# Changing an antibody against a thiol:disulfide interchange protein

The target was a thiol:disulfide interchange protein from an Oceanospirillaceae bacterium.

Target sequence: MESNKMMKTILKLAVIWLMPLTAIAAEYEAGTHYKVLDRPIKSNSDAIIVNEFFGYSCPHCNAFVPALHNWSKQQSDSVRLVEVPVTFGRSWENYAKAYYIGLQLGILEQTHDAMYNAVHVEKRRILSKKALGKFFAEQGVSEADFENAYNSFDLQNKLRQGKNLTVRAKITSVPSMLVNGKYMVDINMAGSPEGMLAVVDYLVAQEQAK

Starting antibody Fv, with heavy and light chains each numbered sequentially: VH: EVQLQQSGPELVKPGASVKMSCKASGYTLTFYIMHWVKQKPGQGLEWIGYINPFLGNTKYNEKFKGKATLTSDKSSSTAYMELSSLTSEDSAVYYCARGNGMDYWGQGTLVTVSA VL: DIVMTQSPATLSVTPGDRVSLSCRASQSIDDWLHWYRQKSHESPRLLIKYADELESGIPSRFSGSGSGSDFTLSINSVEPEDVGVYYCQNLKDPPYTFGSGTKLEIK

In silico complex, binder last:
Amino acid sequence: MESNKMMKTILKLAVIWLMPLTAIAAEYEAGTHYKVLDRPIKSNSDAIIVNEFFGYSCPHCNAFVPALHNWSKQQSDSVRLVEVPVTFGRSWENYAKAYYIGLQLGILEQTHDAMYNAVHVEKRRILSKKALGKFFAEQGVSEADFENAYNSFDLQNKLRQGKNLTVRAKITSVPSMLVNGKYMVDINMAGSPEGMLAVVDYLVAQEQAK
Amino acid sequence: EVQLQQSGPELVKPGASVKMSCKASGYTLTFYIMHWVKQKPGQGLEWIGYINPFLGNTKYNEKFKGKATLTSDKSSSTAYMELSSLTSEDSAVYYCARGNGMDYWGQGTLVTVSA
Amino acid sequence: DIVMTQSPATLSVTPGDRVSLSCRASQSIDDWLHWYRQKSHESPRLLIKYADELESGIPSRFSGSGSGSDFTLSINSVEPEDVGVYYCQNLKDPPYTFGSGTKLEIK
């Protein structure tokens, strides 16, 4: 009689525990937590591309940097973060140039954080070509090298590509994220920057399972 | 508050080497190049060179190539200058200064080369 | 190398005087010129950047002007604390040379 009673109790507990596991693997919903693009944006990469759309003048983007950096470090080689500076207006375009010039010169690791610091901690207004040149001089970039990068075909091409991607991804606010050219996530849908990264993790896992 | 704290005075003999430090606080060392400037007693300012503390690359005034060596250590937020083969002409105050604007200067390190 | 020539070498003034210090570059440096003041036993302090931009925290009696190869630092009304040596510096092309300095004294 004891063994039969204990067997029924163990079985009931096992069933209860198994059922909640599927509910704890909470799903995020299209239209609520993320948007599915009507026209997926294809990449040439075998990796899952995760884009972060940002602008150096954006305070929320600045605040998001530590969390995004930590998230990026935790990703496998099959997932790649590619940042996209938005060009919502002329001042935004000037900051986008700073991103791509830093990338072209091979010093983005230094200049990315330095630019956020210049705008948000030092309260600098870097709104012209001349102001950009002065910023890069502080990083040891000669006037000649800056002029070459600023006037390059590569810069104009990257600005055009970034603007095209921003429009196709339906990005109207920053920071926002795009997963594998298919799913767009912003703060409003995700509730917080941490929530946005949680939704991105979910979507990356879904893409990896395909 | 941005501050550059330099190492104390050095009394050294001709032919020796000396290494001095410049510790940055109140900002991130790797966001700016660090310049070094020489000033002999009662004389003007002479640019030695700079280091980019993030990349480790340097640019020297030709006059100081072979004399000065610039290095840095990100983890301690410190830039260094080593002077080699010292002569009496190297007796001076040496400053570090932040960025291409040189908006913040260290207090200087006095080097005296004496037999 | 770009040679920076400052004049006068010494300037003796009375508090309240308006003064002008000259700096000339041996070739055009556009506006890549900074001005510094060095008080006795102190490190240099940035006053003016890029020929005419007043550094934060510097009194408005200081101003800079010029471009190309001829530059001027002006002090509208000299105060006793302005005593020191004033240097200009080329920031366009290395070596980033300094002028020989102008010593400002109170009579």
């Amino acid at each position: 009689m004891e063994s039969n009673k204990m067997m029924k109790t163990i079985l009931k507990l096992a069933v209860i525990w198994l059922m909640p596991l599927t509910a704890i693997a909470a799903e995020y919903e299209a239209g609520t937590h993320y948007k599915v693009l009507d026209r997926p944006i294809k990449s040439n990469s075998d990796a899952i591309i995760v884009n972060e759309f940002f602008g150096y003048s954006c305070p929320h983007c600045n605040a998001f940097v530590p969390a995004l950096h930590n998230w990026s470090k935790q990703q496998s080689d099959s997932v790649r973060l590619v940042e996209v500076p938005v060009t919502f207006g002329r001042s935004w375009e000037n900051y986008a140039k700073a991103y791509y010039i830093g990338l072209q010169l091979g010093i983005l690791e230094q200049t990315h954080d330095a630019m956020y610091n210049a705008v948000h901690v030092e309260k600098r207004r870097i709104l012209s070509k001349k102001a950009l040149g002065k910023f890069f001089a502080e990083q040891g970039v000669s006037e000649a090298d800056f002029e070459n990068a600023y006037n390059s075909f590569d810069l104009q091409n990257k600005l055009r590509q970034g603007k095209n991607l921003t429009v196709r991804a339906k990005i109207t606010s920053v920071p926002s994220m795009l997963v594998n050219g298919k799913y767009m996530v912003d703060i409003n849908m995700a509730g917080s920057p941490e929530g946005m990264l949680a939704v991105v993790d979910y979507l990356v896992a879904q893409e990896q399972a395909k | 508050e941005v501050q550059l704290q330099q190492s104390g005075p050095e009394l050294v003999k001709p032919g020796a080497s000396v290494k001095m430090s410049c510790k940055a606080s109140g900002y991130t060392l790797t966001f700016y190049i660090m310049h070094w400037v020489k000033q002999k007693p009662g004389q003007g300012l002479e640019w030695i060179g700079y280091i980019n503390p993030f990349l480790g690359n340097t640019k020297y005034n030709e006059k100081f190539k072979g004399k000065a060596t610039l290095t840095s250590d990100k983890s301690s937020s410190t830039a260094y200058m080593e002077l080699s083969s010292l002569t009496s002409e190297d007796s001076a105050v040496y400053y570090c200064a932040r960025g291409n604007g040189m908006d913040y200067w260290g207090q200087g390190t006095l080097v005296t080369v004496s037999a | 190398d770009i040679v920076m020539t400052q004049s006068p070498a010494t300037l003796s003034v009375t508090p309240g005087d308006r003064v002008s210090l000259s700096c000339r570059a041996s070739q055009s440096i556009d506006d890549w010129l900074h001005w510094y003041r060095q008080k006795s036993h102190e490190s240099p302090r940035l006053l003016i950047k890029y020929a005419d931009e007043l550094e934060s925290g510097i009194p408005s009696r200081f101003s800079g002007s010029g471009s190309g190869s001829d530059f001027t630092l002006s002090i509208n009304s000299v105060e006793p604390e302005d005593v020191g040596v004033y240097y200009c510096q080329n920031l366009k092309d290395p070596p980033y040379t300094f002028g020989s300095g102008t010593k400002l004294e109170i009579k």

Every gain, loss and tie described here, like every structure, was computed rather than measured.

Design 1. Light L33F ranked better than the starting antibody and became the template. Neither leucine nor phenylalanine at this CDR-L1 position made lasting contact with the target, so the interface did not explain the gain. The larger ring may have helped support the loop, which carried the contacting residues light Asp31 and Trp32.

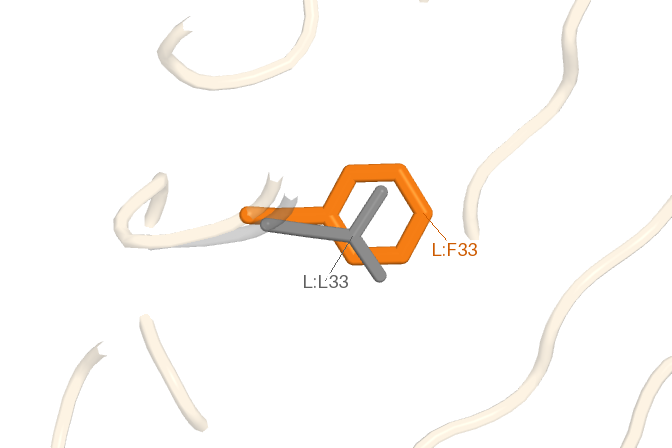
Light L33F, with no target residue near enough to draw; close-ups show old side chains in gray, new ones in orange and target residues in blue. Only one of the repeated predictions is pictured each time, with dashes for its possible hydrogen bonds; the text follows the consensus of the predictions, so the two can differ.

Design 2. Heavy F54L was predicted to bind far more weakly than the template. Phe54, in CDR-H2, had rested against Glu109 and Gln110 on a target helix, and with leucine the complex could not be modelled reliably. A broad, flat ring probably covered those side chains in a way that a smaller, branched group could not.

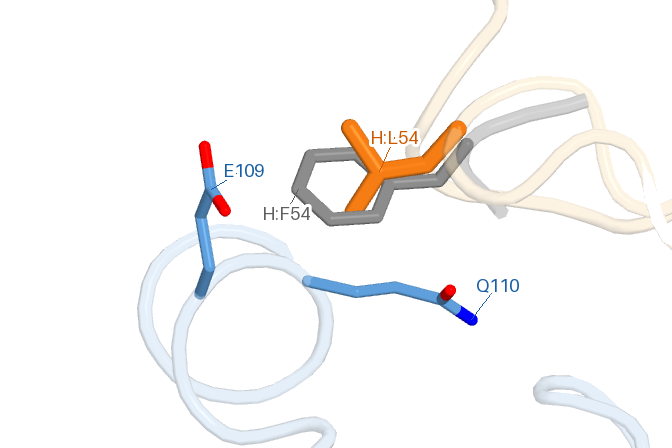
Heavy F54L beside target Glu109 and Gln110.

Design 3. Light D31A scored far below the template. The aspartate in CDR-L1 had formed salt bridges with target Lys130 and Lys134, while the alanine version had no trustworthy docked position. Lysines four residues apart share a face of a helix, and a carboxylate able to reach both was likely an important anchor.

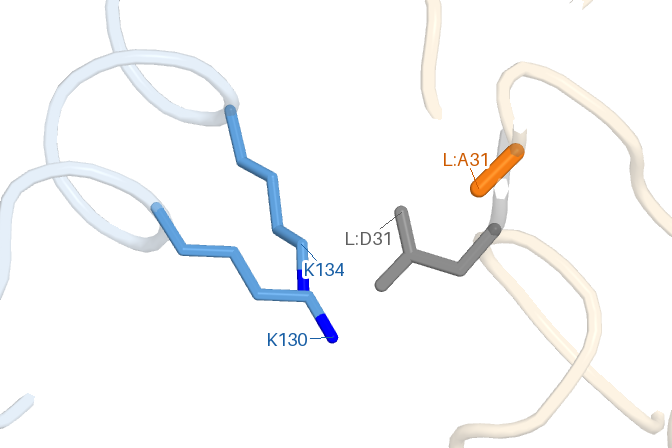
Light D31A with target Lys130 and Lys134.

Design 4. Light L91T + Y96F was expected to enhance affinity, and both changes were carried forward. These CDR-L3 positions had no persistent target contact before or after. Any benefit was presumably indirect, perhaps through loop shape or the fit between the heavy and light chains, and neither change could be credited alone.

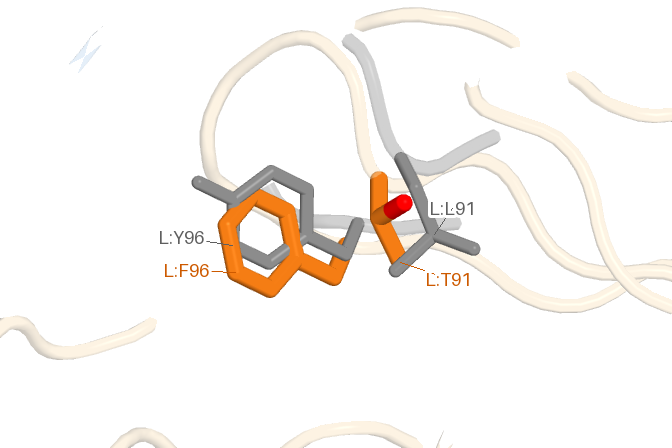
Light L91T + Y96F, with no target residue close enough to appear.

Design 5. Heavy I33V + N100L ranked much worse than the template. In CDR-H1, valine kept the backbone-to-backbone hydrogen bond to target Glu138 but lost isoleucine's snug fit against Glu138 and Gln139. In CDR-H3, leucine lay against target Ala137 as asparagine had. The shorter side chain at 33, the bulkier one at 100, or both could have been responsible.

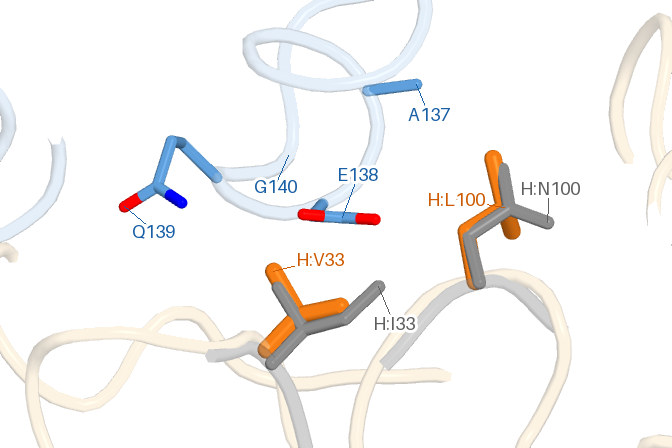
Heavy I33V + N100L near target Ala137, Glu138, Gln139 and Gly140.

Design 6. Heavy Y32R + light Y50F scored below the template. Heavy Tyr32, in CDR-H1, had hydrogen-bonded to target Glu122 and leaned on Glu138. Arginine formed salt bridges with both, but it also approached the positive target Arg124, and heavy Arg98 lost its own bridge to Glu122. Those costs may have offset the new pairings. Light Phe50, in CDR-L2, kept the tyrosine's contact with target Lys134, though an effect of the missing hydroxyl could not be excluded.

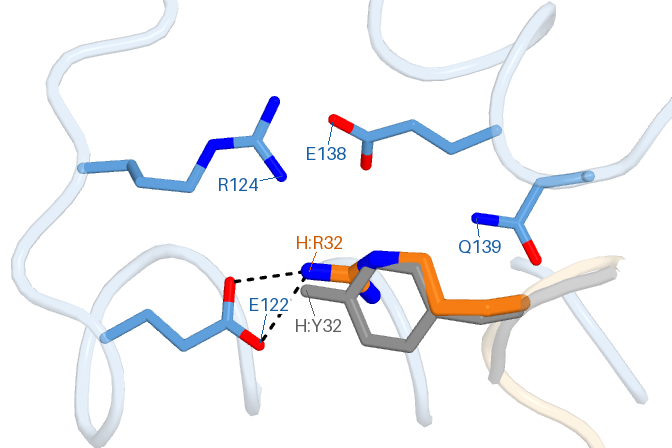
Heavy Y32R among target Glu122, Arg124, Glu138 and Gln139.

Design 7. Heavy N52E + F54Y was expected to reduce affinity. Asn52, in CDR-H2, had hydrogen-bonded to target Gln110 and the backbone of Gln139, whereas glutamate only grazed that area. Tyr54 stayed against Gln110, reached target Ile107 and hydrogen-bonded to Glu109. Elsewhere, heavy Ile33 lost its close fit with target Glu138 and Gln139, as did heavy Asn100 with Ala137. Glutamate, which cannot donate a hydrogen bond when charged, was the likelier problem, but the pair left that unproven.

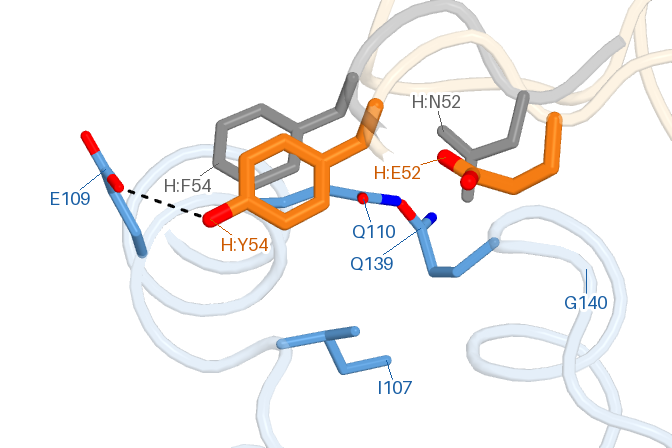
Heavy N52E + F54Y with target Ile107, Glu109, Gln110, Gln139 and Gly140.

Design 8. Heavy N52G + R98Y ranked far worse than the template. Glycine gave up Asn52's hydrogen bonds, tyrosine gave up the CDR-H3 salt bridge to target Glu122, and neither engaged the target consistently. Other contacts shifted: heavy Pro53 and Leu55 met target Gln110 and Ile107, heavy Asn100 traded Ala137 for Glu138, and light Trp32 lost a hydrogen bond to target Glu143. The new surface contacts apparently could not replace the polar ones.

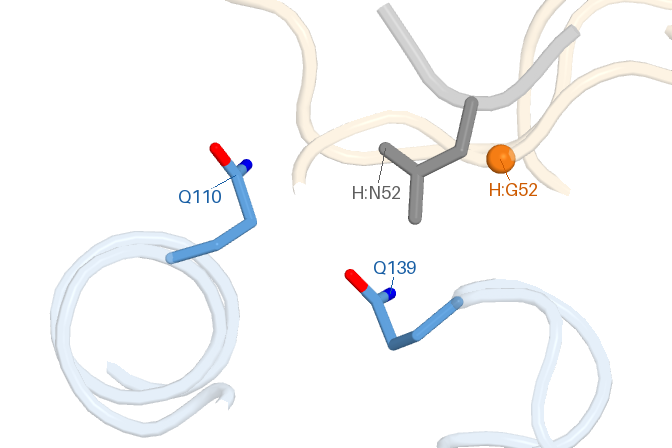
Heavy N52G beside target Gln110 and Gln139.

Design 9. Heavy Y32H + N100M was predicted to bind much more weakly. Histidine hydrogen-bonded to target Glu122 and Glu138, and Met100 stayed against Ala137 while adding a backbone hydrogen bond to Glu138. However, heavy Thr30 lost its backbone bond to target Gln110, and heavy Ile33 no longer nestled against Glu138 and Gln139. The local gains seemed to come at the expense of how CDR-H1 sat as a whole.

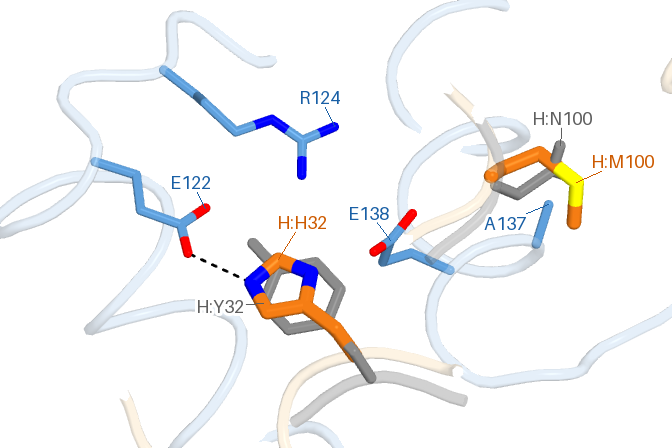
Heavy Y32H + N100M near target Glu122, Arg124, Ala137 and Glu138.

Design 10. Heavy N100L + light T91L scored far below the template. Heavy Asn100 had touched target Ala137 and light Thr91 had made no regular contact, but the variant's placement was too uncertain to read. Since light Leu91 merely restored the starting residue, suspicion fell on heavy Leu100. Together with designs 5 and 9, this suggested that large hydrophobic side chains fitted poorly there, although each had come with a second change.

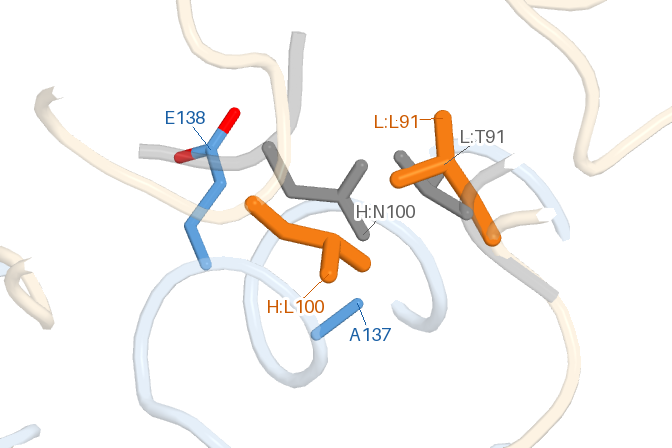
Heavy N100L + light T91L, with target Ala137 and Glu138.

Design 11. Heavy Y32D was expected to reduce affinity sharply. It replaced tyrosine's hydrogen bond and ring contact with a negative charge close to target Glu122 and Glu138. Light Trp32 also lost its close fit with target Glu143. Repulsion from the glutamates was the simplest explanation.

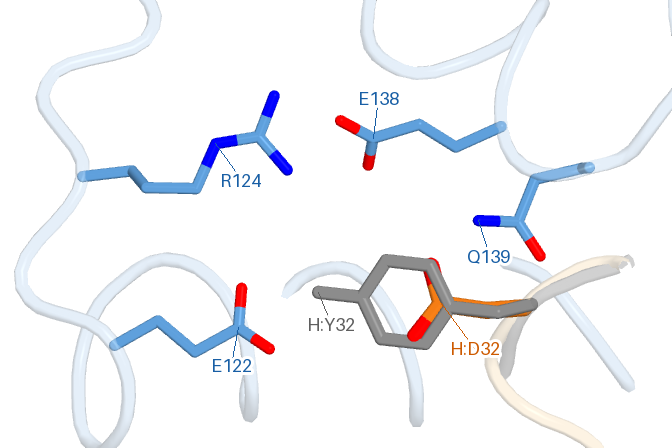
Heavy Y32D among target Glu122, Arg124, Glu138 and Gln139.

Design 12. Heavy N52Y ranked much worse than the template. Tyrosine lay against target Gln139 and hydrogen-bonded to it, but asparagine's bond to Gln110 was gone. Heavy Thr30, Phe31 and Leu55 picked up contacts around target Gln110 and Ile107, while heavy Ile33 lost Gln139. With glutamate and glycine also appearing in poorer designs, the site seemed to need a compact amide linking Gln110 to the Gln139 backbone.

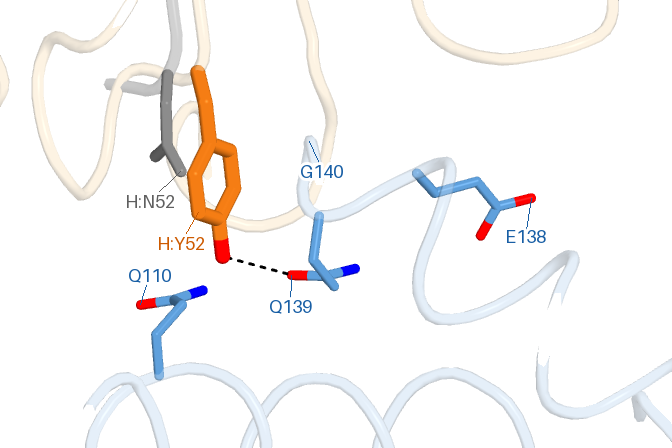
Heavy N52Y with target Gln110, Glu138, Gln139 and Gly140.

Design 13. Heavy Y32R + Y50T was predicted to bind more weakly. Arg32 again paired with target Glu122 and Glu138 near Arg124, and heavy Arg98 again lost its salt bridge. In CDR-H2, threonine gave up Tyr50's faint contact with target Gly140. The charge trade-off of design 6 may have recurred, with the smaller residue at 50 possibly adding to the loss.

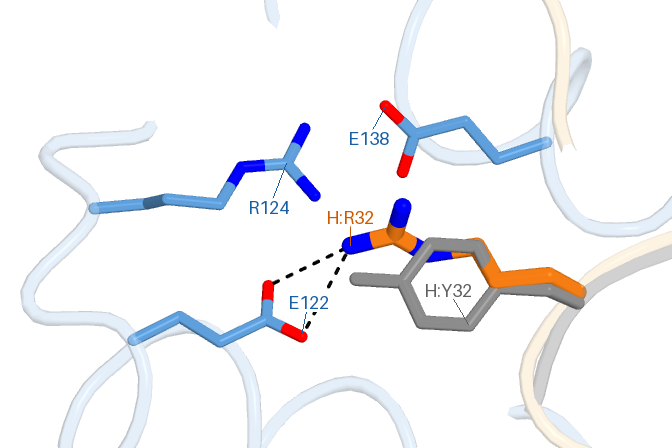
Heavy Y32R beside target Glu122, Arg124 and Glu138.

Design 14. Heavy Y50R scored below the template. Arginine hydrogen-bonded to the backbone of Gly140, a target loop residue that tyrosine had only brushed, so the contacts did not account for the decline. The ring may have served a structural role that neither arginine nor threonine could fill.

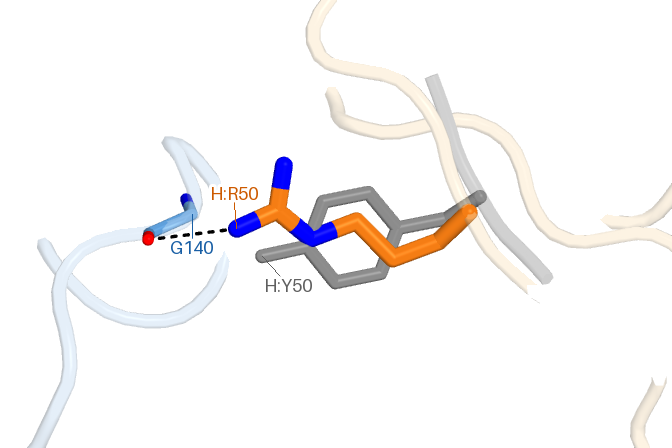
Heavy Y50R next to target Gly140.

Design 15. Heavy Y32R + light E53D ranked about level with the template, which was retained. Arg32 had the same charged neighbours as before, but this time heavy Arg98 kept its bridge to target Glu122. In CDR-L2, the shorter aspartate lost Glu53's salt bridge to target Lys134, and heavy Asn100 lost contact with Ala137. Arginine could evidently be tolerated, and the light Glu53 bridge looked less critical than those of light Asp31, though opposing effects might have cancelled.

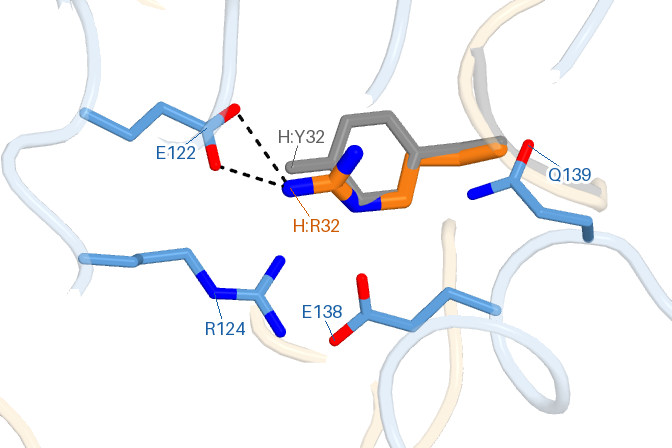
Heavy Y32R with target Glu122, Arg124, Glu138 and Gln139.

Design 16. Heavy I33Y + light Y50Q scored far below the template. Heavy Ile33 had fitted against target Glu138 and Gln139, and light Tyr50 against Lys134, but the variant yielded no dependable model of the complex. Tyrosine may have crowded a site where backbones met closely, or glutamine may have been a poor substitute for the ring beside the lysine.

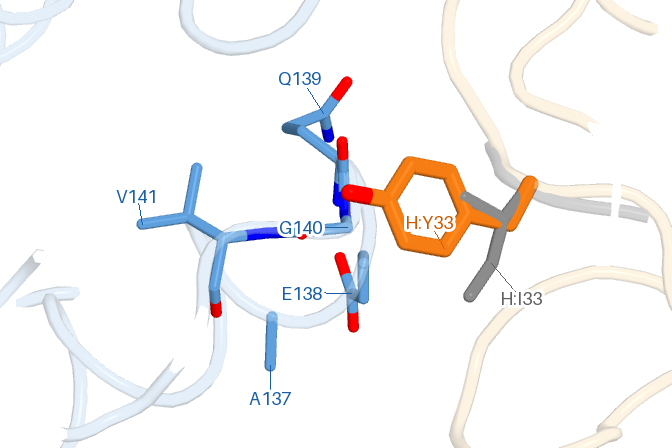
Heavy I33Y, laid onto the earlier design's pose, near target Ala137, Glu138, Gln139, Gly140 and Val141.

Design 17. Heavy L29F + N100A was predicted to bind more tightly and became the template. Position 29, in CDR-H1, made no sustained target contact with either residue. Ala100 kept the contact with target Ala137, settled against Glu138 and hydrogen-bonded to it through its backbone, while heavy Arg98 lost its bridge to Glu122. Met100 had made such a backbone bond too, so alanine's advantage may have been allowing it without crowding. Phe29 could also have contributed by bracing its loop.

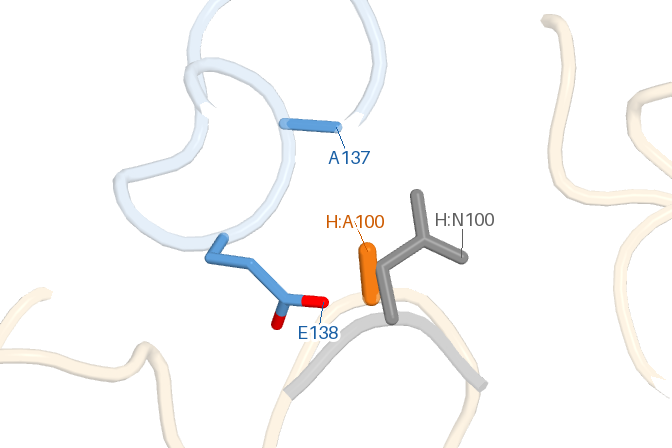
Heavy L29F + N100A is represented by its N100A change, beside target Ala137 and Glu138.

Design 17 was the best overall, combining heavy L29F + N100A with light L33F + L91T + Y96F. It ranked far better than the starting antibody, and its interface was modelled with confidence.

Final sequence: VH: EVQLQQSGPELVKPGASVKMSCKASGYTFTFYIMHWVKQKPGQGLEWIGYINPFLGNTKYNEKFKGKATLTSDKSSSTAYMELSSLTSEDSAVYYCARGAGMDYWGQGTLVTVSA VL: DIVMTQSPATLSVTPGDRVSLSCRASQSIDDWFHWYRQKSHESPRLLIKYADELESGIPSRFSGSGSGSDFTLSINSVEPEDVGVYYCQNTKDPPFTFGSGTKLEIK

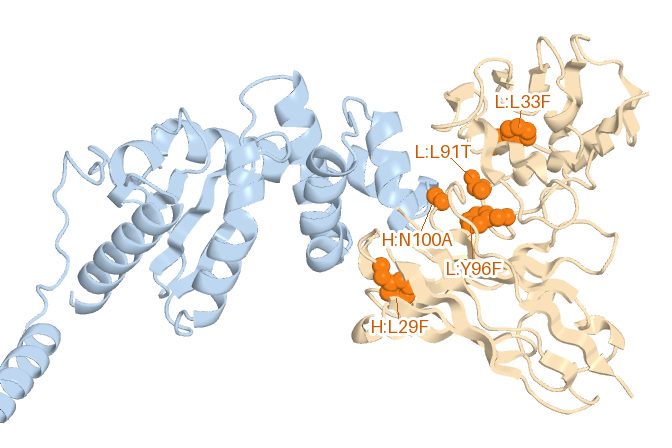
The final complex, with the target in pale blue, the antibody in pale orange and side chains that differ from the start as orange spheres.

Against this target, the predictions favored a close fit around its Ala137 to Gly140 stretch: isoleucine at heavy 33 and, more tentatively, a small residue at heavy 100, each offering a backbone hydrogen bond to Glu138. They favored asparagine at heavy 52 between target Gln110 and Gln139, an aromatic ring at heavy 54 over Glu109 and Gln110, and tyrosines at heavy 32 and 50, facing Glu122 and Gly140 respectively. Heavy Phe31 covered target Asp113, Ala114 and Asn117, but was never varied.

On the light chain, the predictions favored aspartate at 31 facing target Lys130 and Lys134. Light Trp32, Tyr50 and Glu53 also met Lys134, and light Lys92 paired with target Glu143, though none was tested alone. The things to avoid were negative charge at heavy 32, replacing heavy Asn52, losing the heavy 54 ring or the light 31 charge, and probably bulk at heavy 100. Added hydrogen bonds and salt bridges did not guarantee better predicted affinity, and every improved design included a change at a loop position with no lasting target contact.